# Fitting a nanobody to a BrnT family toxin

A histidine, flanked in its strand by a leucine and an isoleucine, marks this binding site on a BrnT family toxin from Blastochloris sulfoviridis. The binder is a nanobody. Every structure and binding effect described here is computed, not measured.

Target: MYKIINHVHEFEWDEAKRLSNIEKHGVDFEDIAPAFDDEGALHIQDNRFSYGEERFIMIARYEKIILSIVYTPRGEKTRIISARAANLKERALYERS

Starting nanobody: QVQLVESGGGSVQPGESLRLSCQASGRISSLYNVAWYRQAPGKQRELVARIKFTGTEEYGDSAWGRFTISRDNTRNTVYLQMTSLNVEDTAVYYCNGQMYILGEGIEAYSYWGRGTQVTVSS

Numbering runs sequentially along each chain. Replaced residues are the binder's, and the residues they contact are the target's. Each trial starts from, and is compared with, the best design so far.

## Trial 1: lysine in place of Ser30, isoleucine in place of Lys52, phenylalanine in place of Glu57

Ser30 in CDR1 hydrogen-bonds to Glu54. In CDR2, Lys52 forms a salt bridge with Glu39, and Glu57 pairs backbones with Ile4. Should this variant be a priority?

Prediction: No, binding falls sharply. No reliable pose emerges, and no single replacement can be blamed.

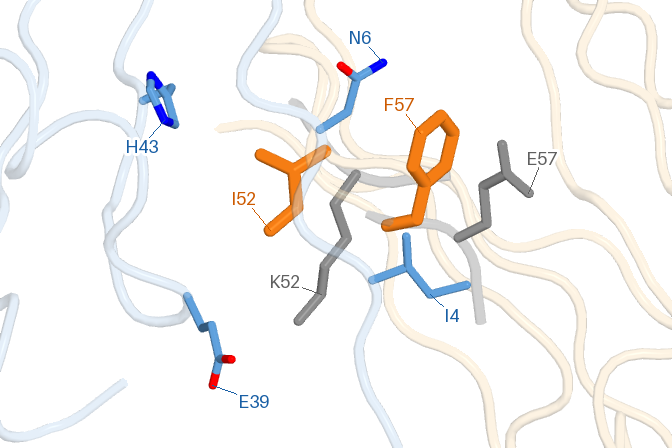
Phenylalanine 57 and isoleucine 52 with target Ile4 and Glu39; old side chains are gray, new ones orange and target residues blue. Here and below, any dashes link polar atoms that lie close in one sampled model; the text follows the consensus of the predictions, so the two can differ.

## Trial 2: arginine in place of Met99 and Tyr100, valine in place of Ile106

In CDR3, Met99 has no steady partner, Tyr100 lies against Leu42 and Ile44, and Ile106 meets Ile44 and Leu93. Is binding worse or better?

Prediction: Worse. The pose is uncertain, so contacts offer no explanation.

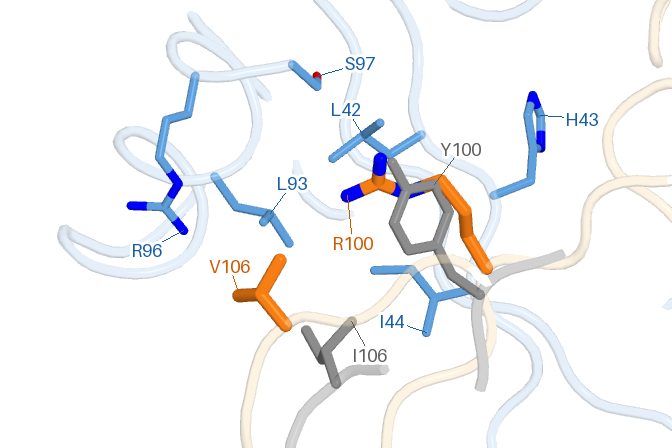
Arginine 100 and valine 106, overlaid on the earlier pose, with target Leu42, Ile44 and Leu93.

## Trial 3: glycine in place of Ile106

Ile106 covers the nonpolar Ile44 and Leu93. Could glycine boost binding?

Prediction: No, it likely reduces binding greatly. With no dependable pose, one can only infer that this arrangement needs the lost contact or a less flexible loop.

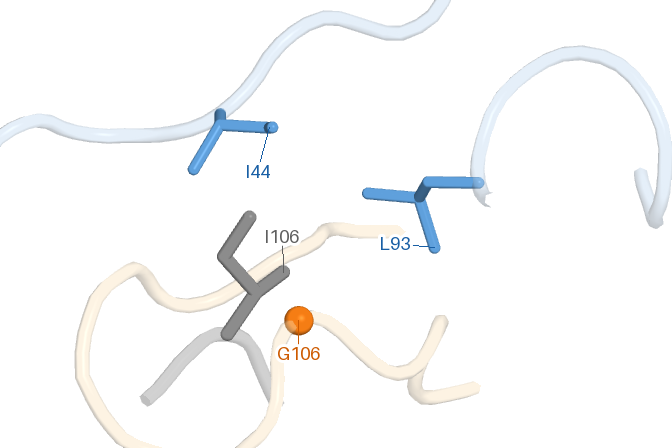
Glycine 106 with target Ile44 and Leu93.

## Trial 4: leucine in place of Glu57

Glu57 holds Ile4 through its backbone alone. True or false: leucine changes binding very little.

Prediction: False, binding improves. Leucine keeps the backbone bond and adds side-chain contact with Ile4, probably a better match for that greasy neighbor. Binder Asp61 also gains a hydrogen bond to Met1's backbone. Leu57 is carried forward.

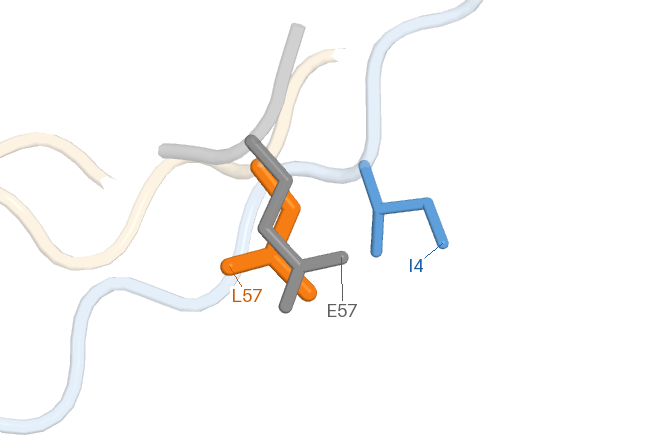
Leucine 57 with target Ile4.

## Trial 5: phenylalanine in place of Tyr59

Tyr59 pairs backbones with Tyr2. Would the binder hold on more firmly without its hydroxyl?

Prediction: No, less firmly. Phenylalanine keeps the pairing and touches Tyr2 and Ile4, but binder Trp64 loses both, and binder Leu47 loses Met1. Those framework losses may outweigh the gain.

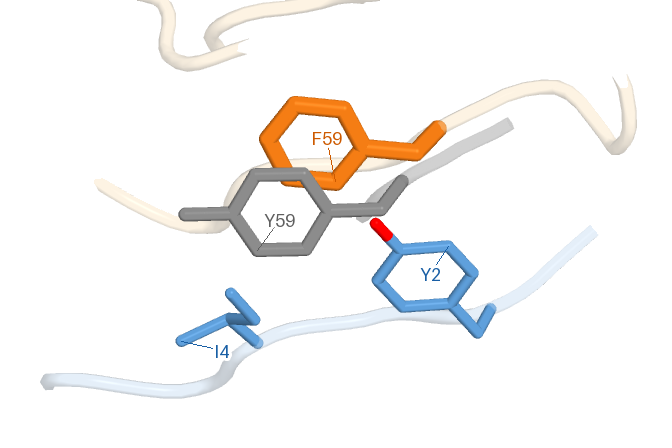
Phenylalanine 59 with target Tyr2 and Ile4.

## Trial 6: arginine in place of Tyr32, tyrosine in place of Phe53, histidine in place of Gly55

Tyr32 rests against His43 and Phe56, and Phe53 against Phe36, His43 and Tyr71. Gly55 grazes Ile4, Asn6 and His7. Is this combination worth prioritizing?

Prediction: No, binding drops steeply. No convincing pose remains to separate the three effects.

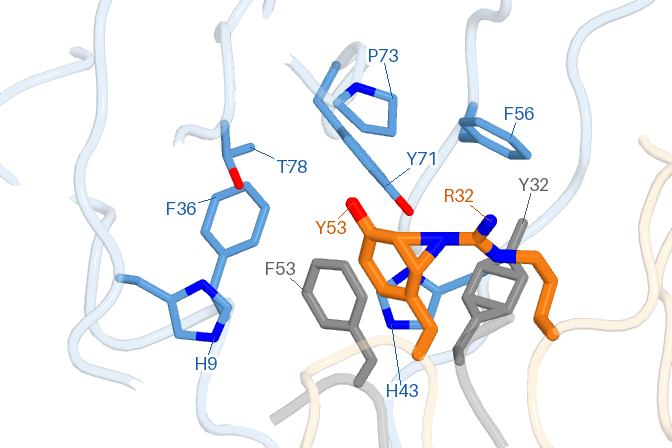
Tyrosine 53 and arginine 32 with target Phe36, His43, Phe56 and Tyr71.

## Trial 7: proline in place of Tyr100

Tyr100 contacts Leu42 and Ile44 and pairs backbones with His43 and Gln45. Is binding worse or better?

Prediction: Much worse, with no settled pose. Proline lacks a backbone NH, so it plausibly disrupts the pairing.

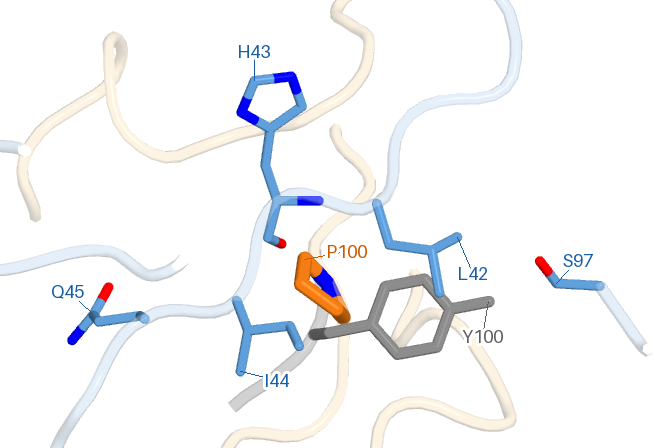
Proline 100, overlaid on the earlier pose, with target Leu42, His43, Ile44 and Gln45.

## Trial 8: arginine in place of Tyr100, methionine in place of Ile101, proline in place of Ile106

Tyr100 lies along the strand from Leu42 to Gln45, Ile101 touches Asn47, and Ile106 meets Ile44 and Leu93. Could these replacements strengthen binding?

Prediction: Yes, they likely do, and the pose shifts. Arg100 keeps the His43 pairing and hydrogen-bonds to the backbones of Gly40, Leu93, Tyr94 and Arg96. Met101 meets His43, Ile44 and Phe56, while Pro106 has no lasting contact. Binder Phe53 leaves His43 and Tyr71 for His9.

Arginine's several hydrogen-bond donors suit backbone carbonyls, but it also appeared in trial 2, so the credit belongs to the combination. All three are carried forward.

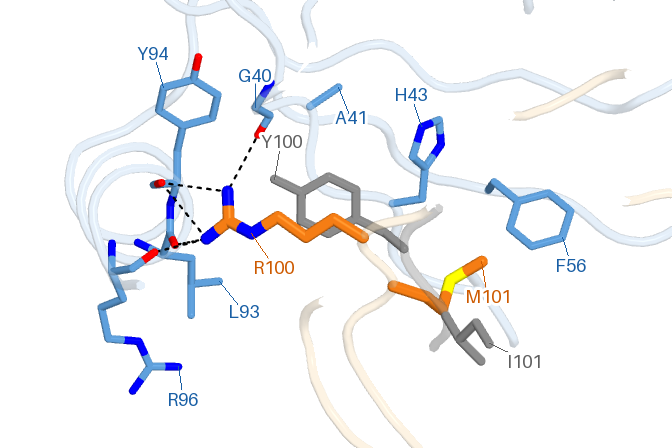
Arginine 100 and methionine 101, with the old binder overlaid on the new pose, near target Gly40, His43, Phe56 and Tyr94.

## Trial 9: isoleucine in place of Leu57, phenylalanine in place of Tyr59, proline in place of Arg100

Leu57 and Tyr59 pair backbones with Ile4 and Tyr2, and Arg100 makes its web of hydrogen bonds. True or false: binding hardly changes.

Prediction: False, it deteriorates badly, leaving no credible pose. Phe59 and Pro100 each hurt alone earlier, making both suspects.

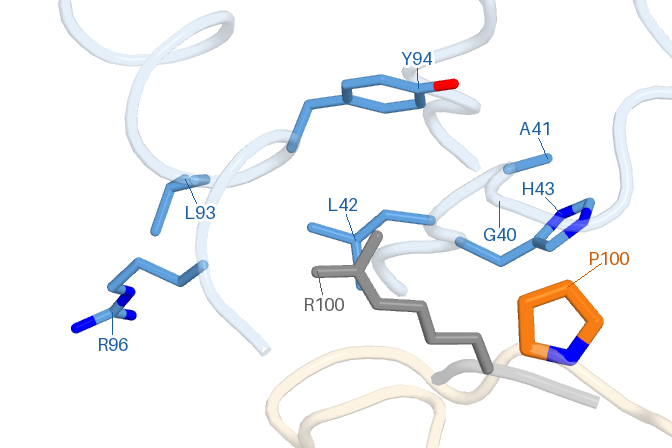
Proline 100, overlaid on the earlier pose, with target Gly40, His43 and Tyr94.

## Trial 10: serine in place of Arg27, leucine in place of Phe53, lysine in place of Arg100

Arg27 has no regular partner, Phe53 nestles against His9, Phe11 and Phe36, and Arg100 bridges Gly40 and Tyr94. Would the grip be firmer?

Prediction: No, far weaker, with an unresolved pose. Lysine keeps the charge but may not reproduce arginine's bonds, though the other replacements could be responsible.

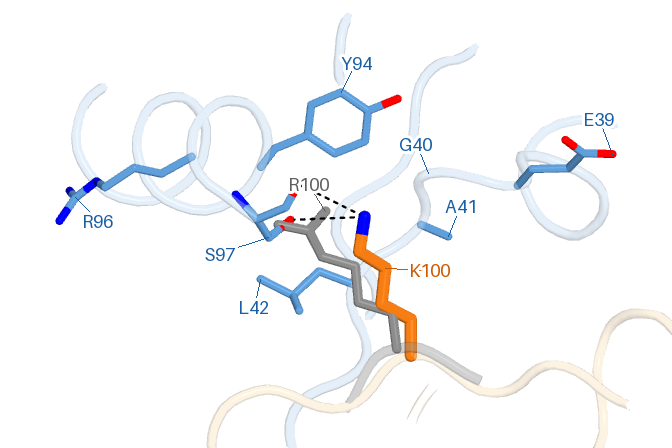
Lysine 100 with target Gly40, Tyr94 and Arg96.

## Trial 11: arginine in place of Lys52

Lys52 touches Asp37 and sits near the like-charged Lys3. Does arginine deserve priority?

Prediction: Not particularly, as binding is about unchanged. Arginine forms a salt bridge with Glu39, but binder Glu58 loses Met1, perhaps offsetting it. Lys52 stays.

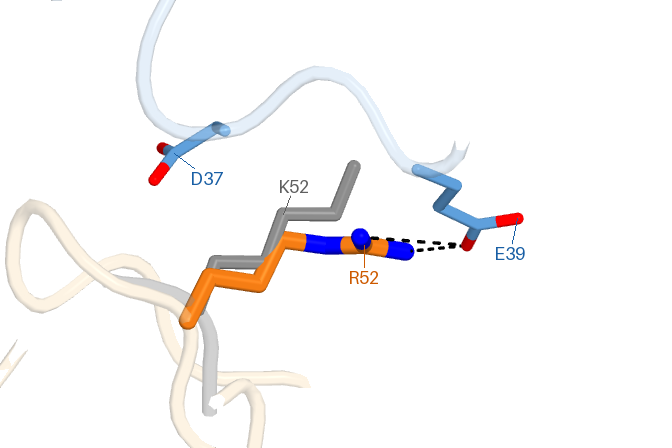
Arginine 52 with target Asp37 and Glu39.

## Trial 12: phenylalanine in place of Thr56, aspartate in place of Tyr59, alanine in place of Glu107

Thr56 touches Lys3 and hydrogen-bonds to Asp37, Tyr59 holds Tyr2 and Ile4, and Glu107 skims Leu42, Arg96 and Ser97. Is binding worse or better?

Prediction: Worse. Phe56 of the binder only brushes His7 and Asp37, the other two lose steady contact, and binder Leu57 unpairs from Ile4. A loosened hold on the target's first strand may be the cause.

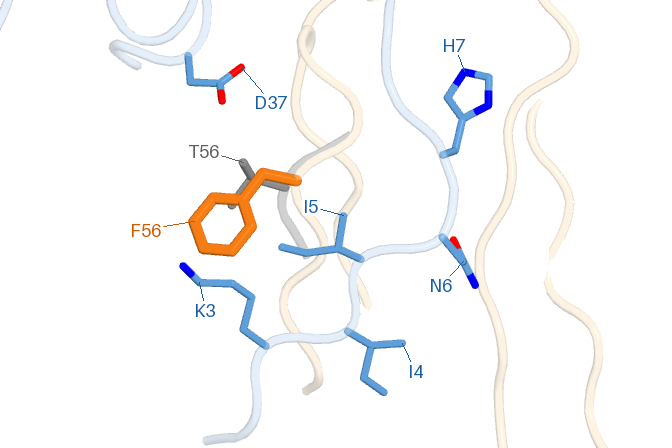
Phenylalanine 56 with target Lys3, His7 and Asp37.

## Trial 13: serine in place of Asn33

Asn33 in CDR1 grazes Asp37 and Glu39. Could serine boost binding?

Prediction: No, binding likely stays level. Serine just brushes Glu39, suggesting little is at stake here. Asn33 stays.

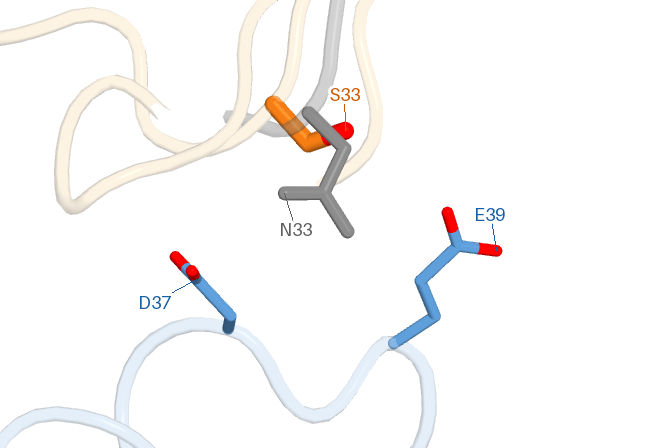
Serine 33 with target Asp37 and Glu39.

## Trial 14: isoleucine in place of Phe53, arginine in place of Tyr59, phenylalanine in place of Leu102

Phe53 meets His9, Phe11 and Phe36, Tyr59 holds Tyr2 and Ile4, and Leu102 covers Leu42 and Ile44. True or false: binding changes very little.

Prediction: True, although the pose moves. Ile53 loses Phe11 and Arg59 disengages, while Phe102 adds Leu93 and binder Arg27 gains a salt bridge with Glu54. Gains and losses may cancel, and nothing is carried forward.

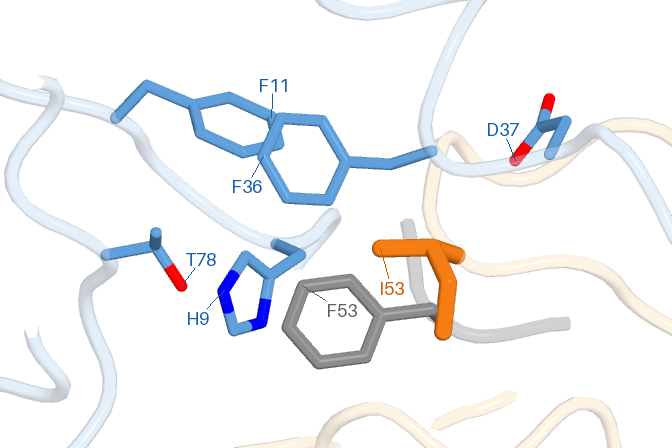
Isoleucine 53 with target His9, Phe11 and Phe36.

## Trial 15: isoleucine in place of Arg100

Arg100 bonds to the backbone around Gly40 and Tyr94 and leans on Leu42. Would isoleucine hold more firmly?

Prediction: No, much less firmly, and no trustworthy pose is found. Isoleucine's side chain cannot donate hydrogen bonds, which suggests that this pose depends on arginine's.

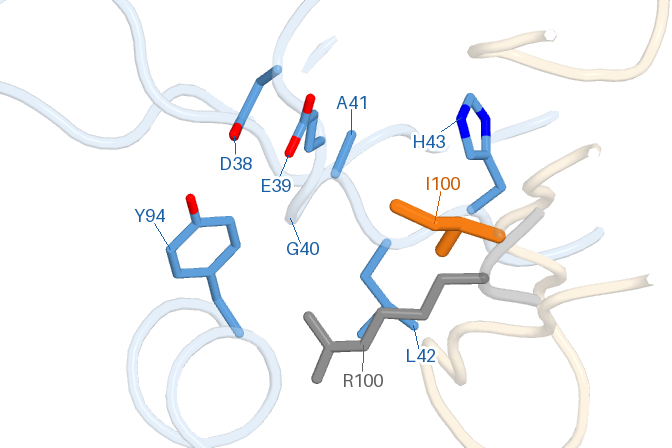
Isoleucine 100, overlaid on the earlier pose, with target Gly40, Leu42 and Tyr94.

## Trial 16: glutamate in place of Thr54

Thr54 pairs backbones with Val8 and His9, touches His7 and Phe11, and hydrogen-bonds to Asp37. Should glutamate be prioritized?

Prediction: No, binding falls heavily and the pose is unclear. A longer, negative side chain probably crowds this spot and repels Asp37.

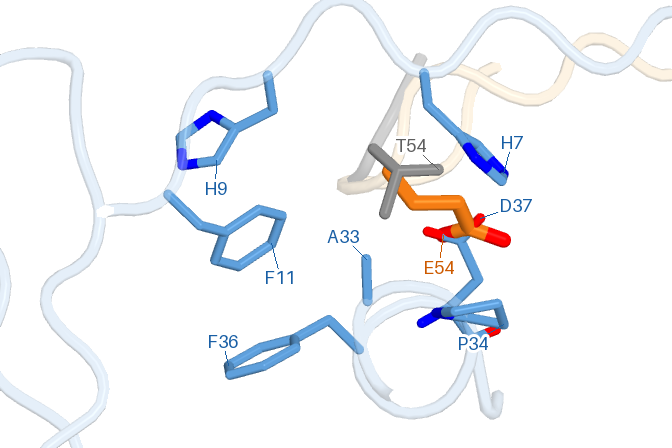
Glutamate 54, overlaid on the earlier pose, with target His9, Phe11 and Asp37.

## Trial 17: methionine in place of Thr56

Thr56 contacts Lys3 and hydrogen-bonds to Asp37. Is binding worse or better?

Prediction: Neither. Methionine only skims Ile4, His7 and Asp37, while binder Tyr32 gains contact with His43. The hydrogen bond appears dispensable, but Thr56 stays.

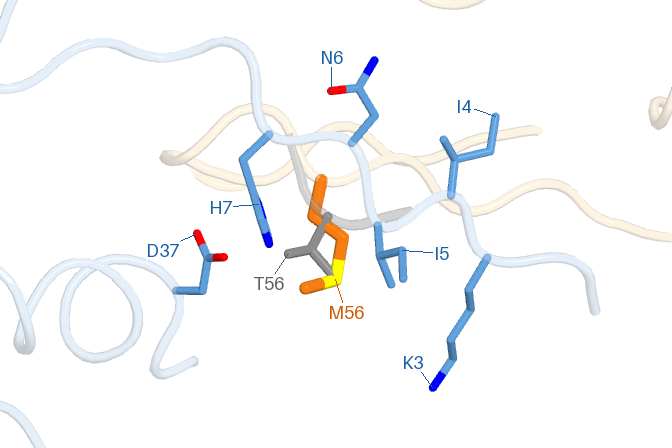
Methionine 56 with target Ile4, His7 and Asp37.

## Trial 18: asparagine in place of Tyr32

Tyr32 has no steady partner in the current pose. Could asparagine boost binding?

Prediction: Yes, it likely does. Its small amide hydrogen-bonds to the backbones of Phe36 and Asp38, apparently putting an idle position to work. Binder Asn73 also reaches Glu76. Asn32 is carried forward.

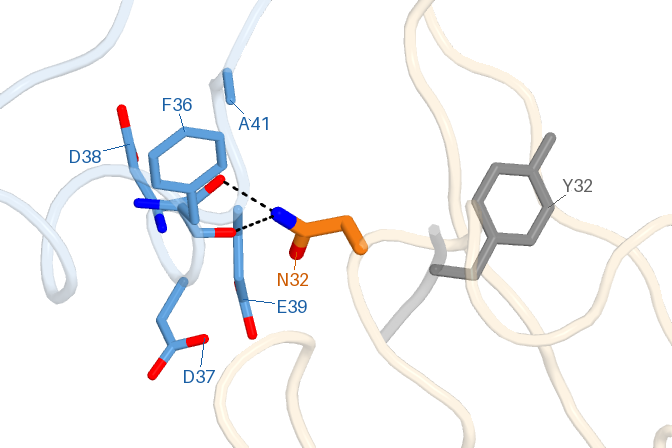
Asparagine 32 with target Phe36 and Asp38.

## Trial 19: serine in place of Lys52, methionine in place of Phe53, arginine in place of Gly55

Lys52 touches Asp37, Phe53 meets His9, Phe11 and Phe36, and Gly55 grazes Asn6 and Val8. True or false: binding scarcely changes.

Prediction: False, it deteriorates greatly. Without a reliable pose, the cause remains open.

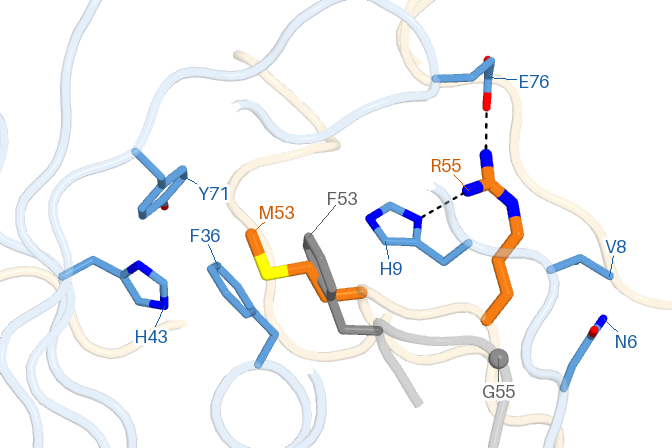
Methionine 53 and arginine 55 with target Asn6, Val8, His9 and Phe36.

## The overall best design

The design from trial 18 carries Asn32, Leu57, Arg100, Met101 and Pro106. It is predicted to bind far better than the start, with moderate confidence in the interface.

Final nanobody: QVQLVESGGGSVQPGESLRLSCQASGRISSLNNVAWYRQAPGKQRELVARIKFTGTLEYGDSAWGRFTISRDNTRNTVYLQMTSLNVEDTAVYYCNGQMRMLGEGPEAYSYWGRGTQVTVSS

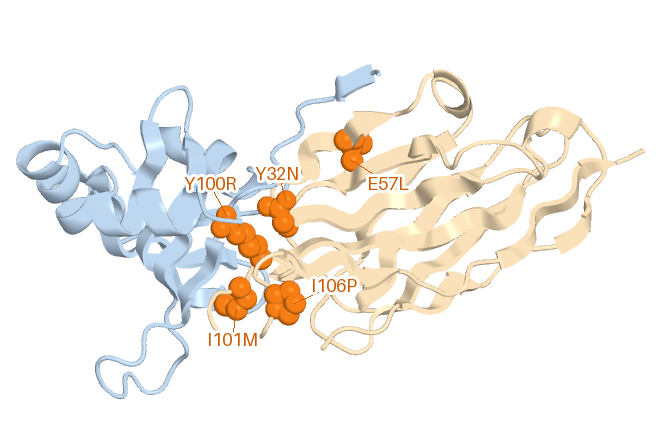
The final complex, with the target pale blue, the binder pale orange and changed side chains as orange spheres.

## What this target wants

The predictions favor a binder that pairs with the target's backbone: positions 57 and 59 with Ile4 and Tyr2, 54 with Val8 and His9, and 100 and 102 with His43. Arginine at 100, alongside Met101 and Pro106, and asparagine at 32 reach further backbone groups with their side chains.

Nonpolar contacts complete the modelled interface. Leucine at 57 suits Ile4, binder Phe53 sits against Phe11 and Phe36, and binder Met101 and Leu102 cover the patch around His43. The small, polar Thr54 suits Asp37, and tyrosine is preferred to phenylalanine at 59.

The predictions discourage proline or isoleucine at 100, glutamate at 54 and, in the starting pose, glycine at 106. Both variants that enlarge Gly55 fare poorly, though neither isolates it. Positions 33, 52 and 56 tolerate the single replacements tried, without predicted gain.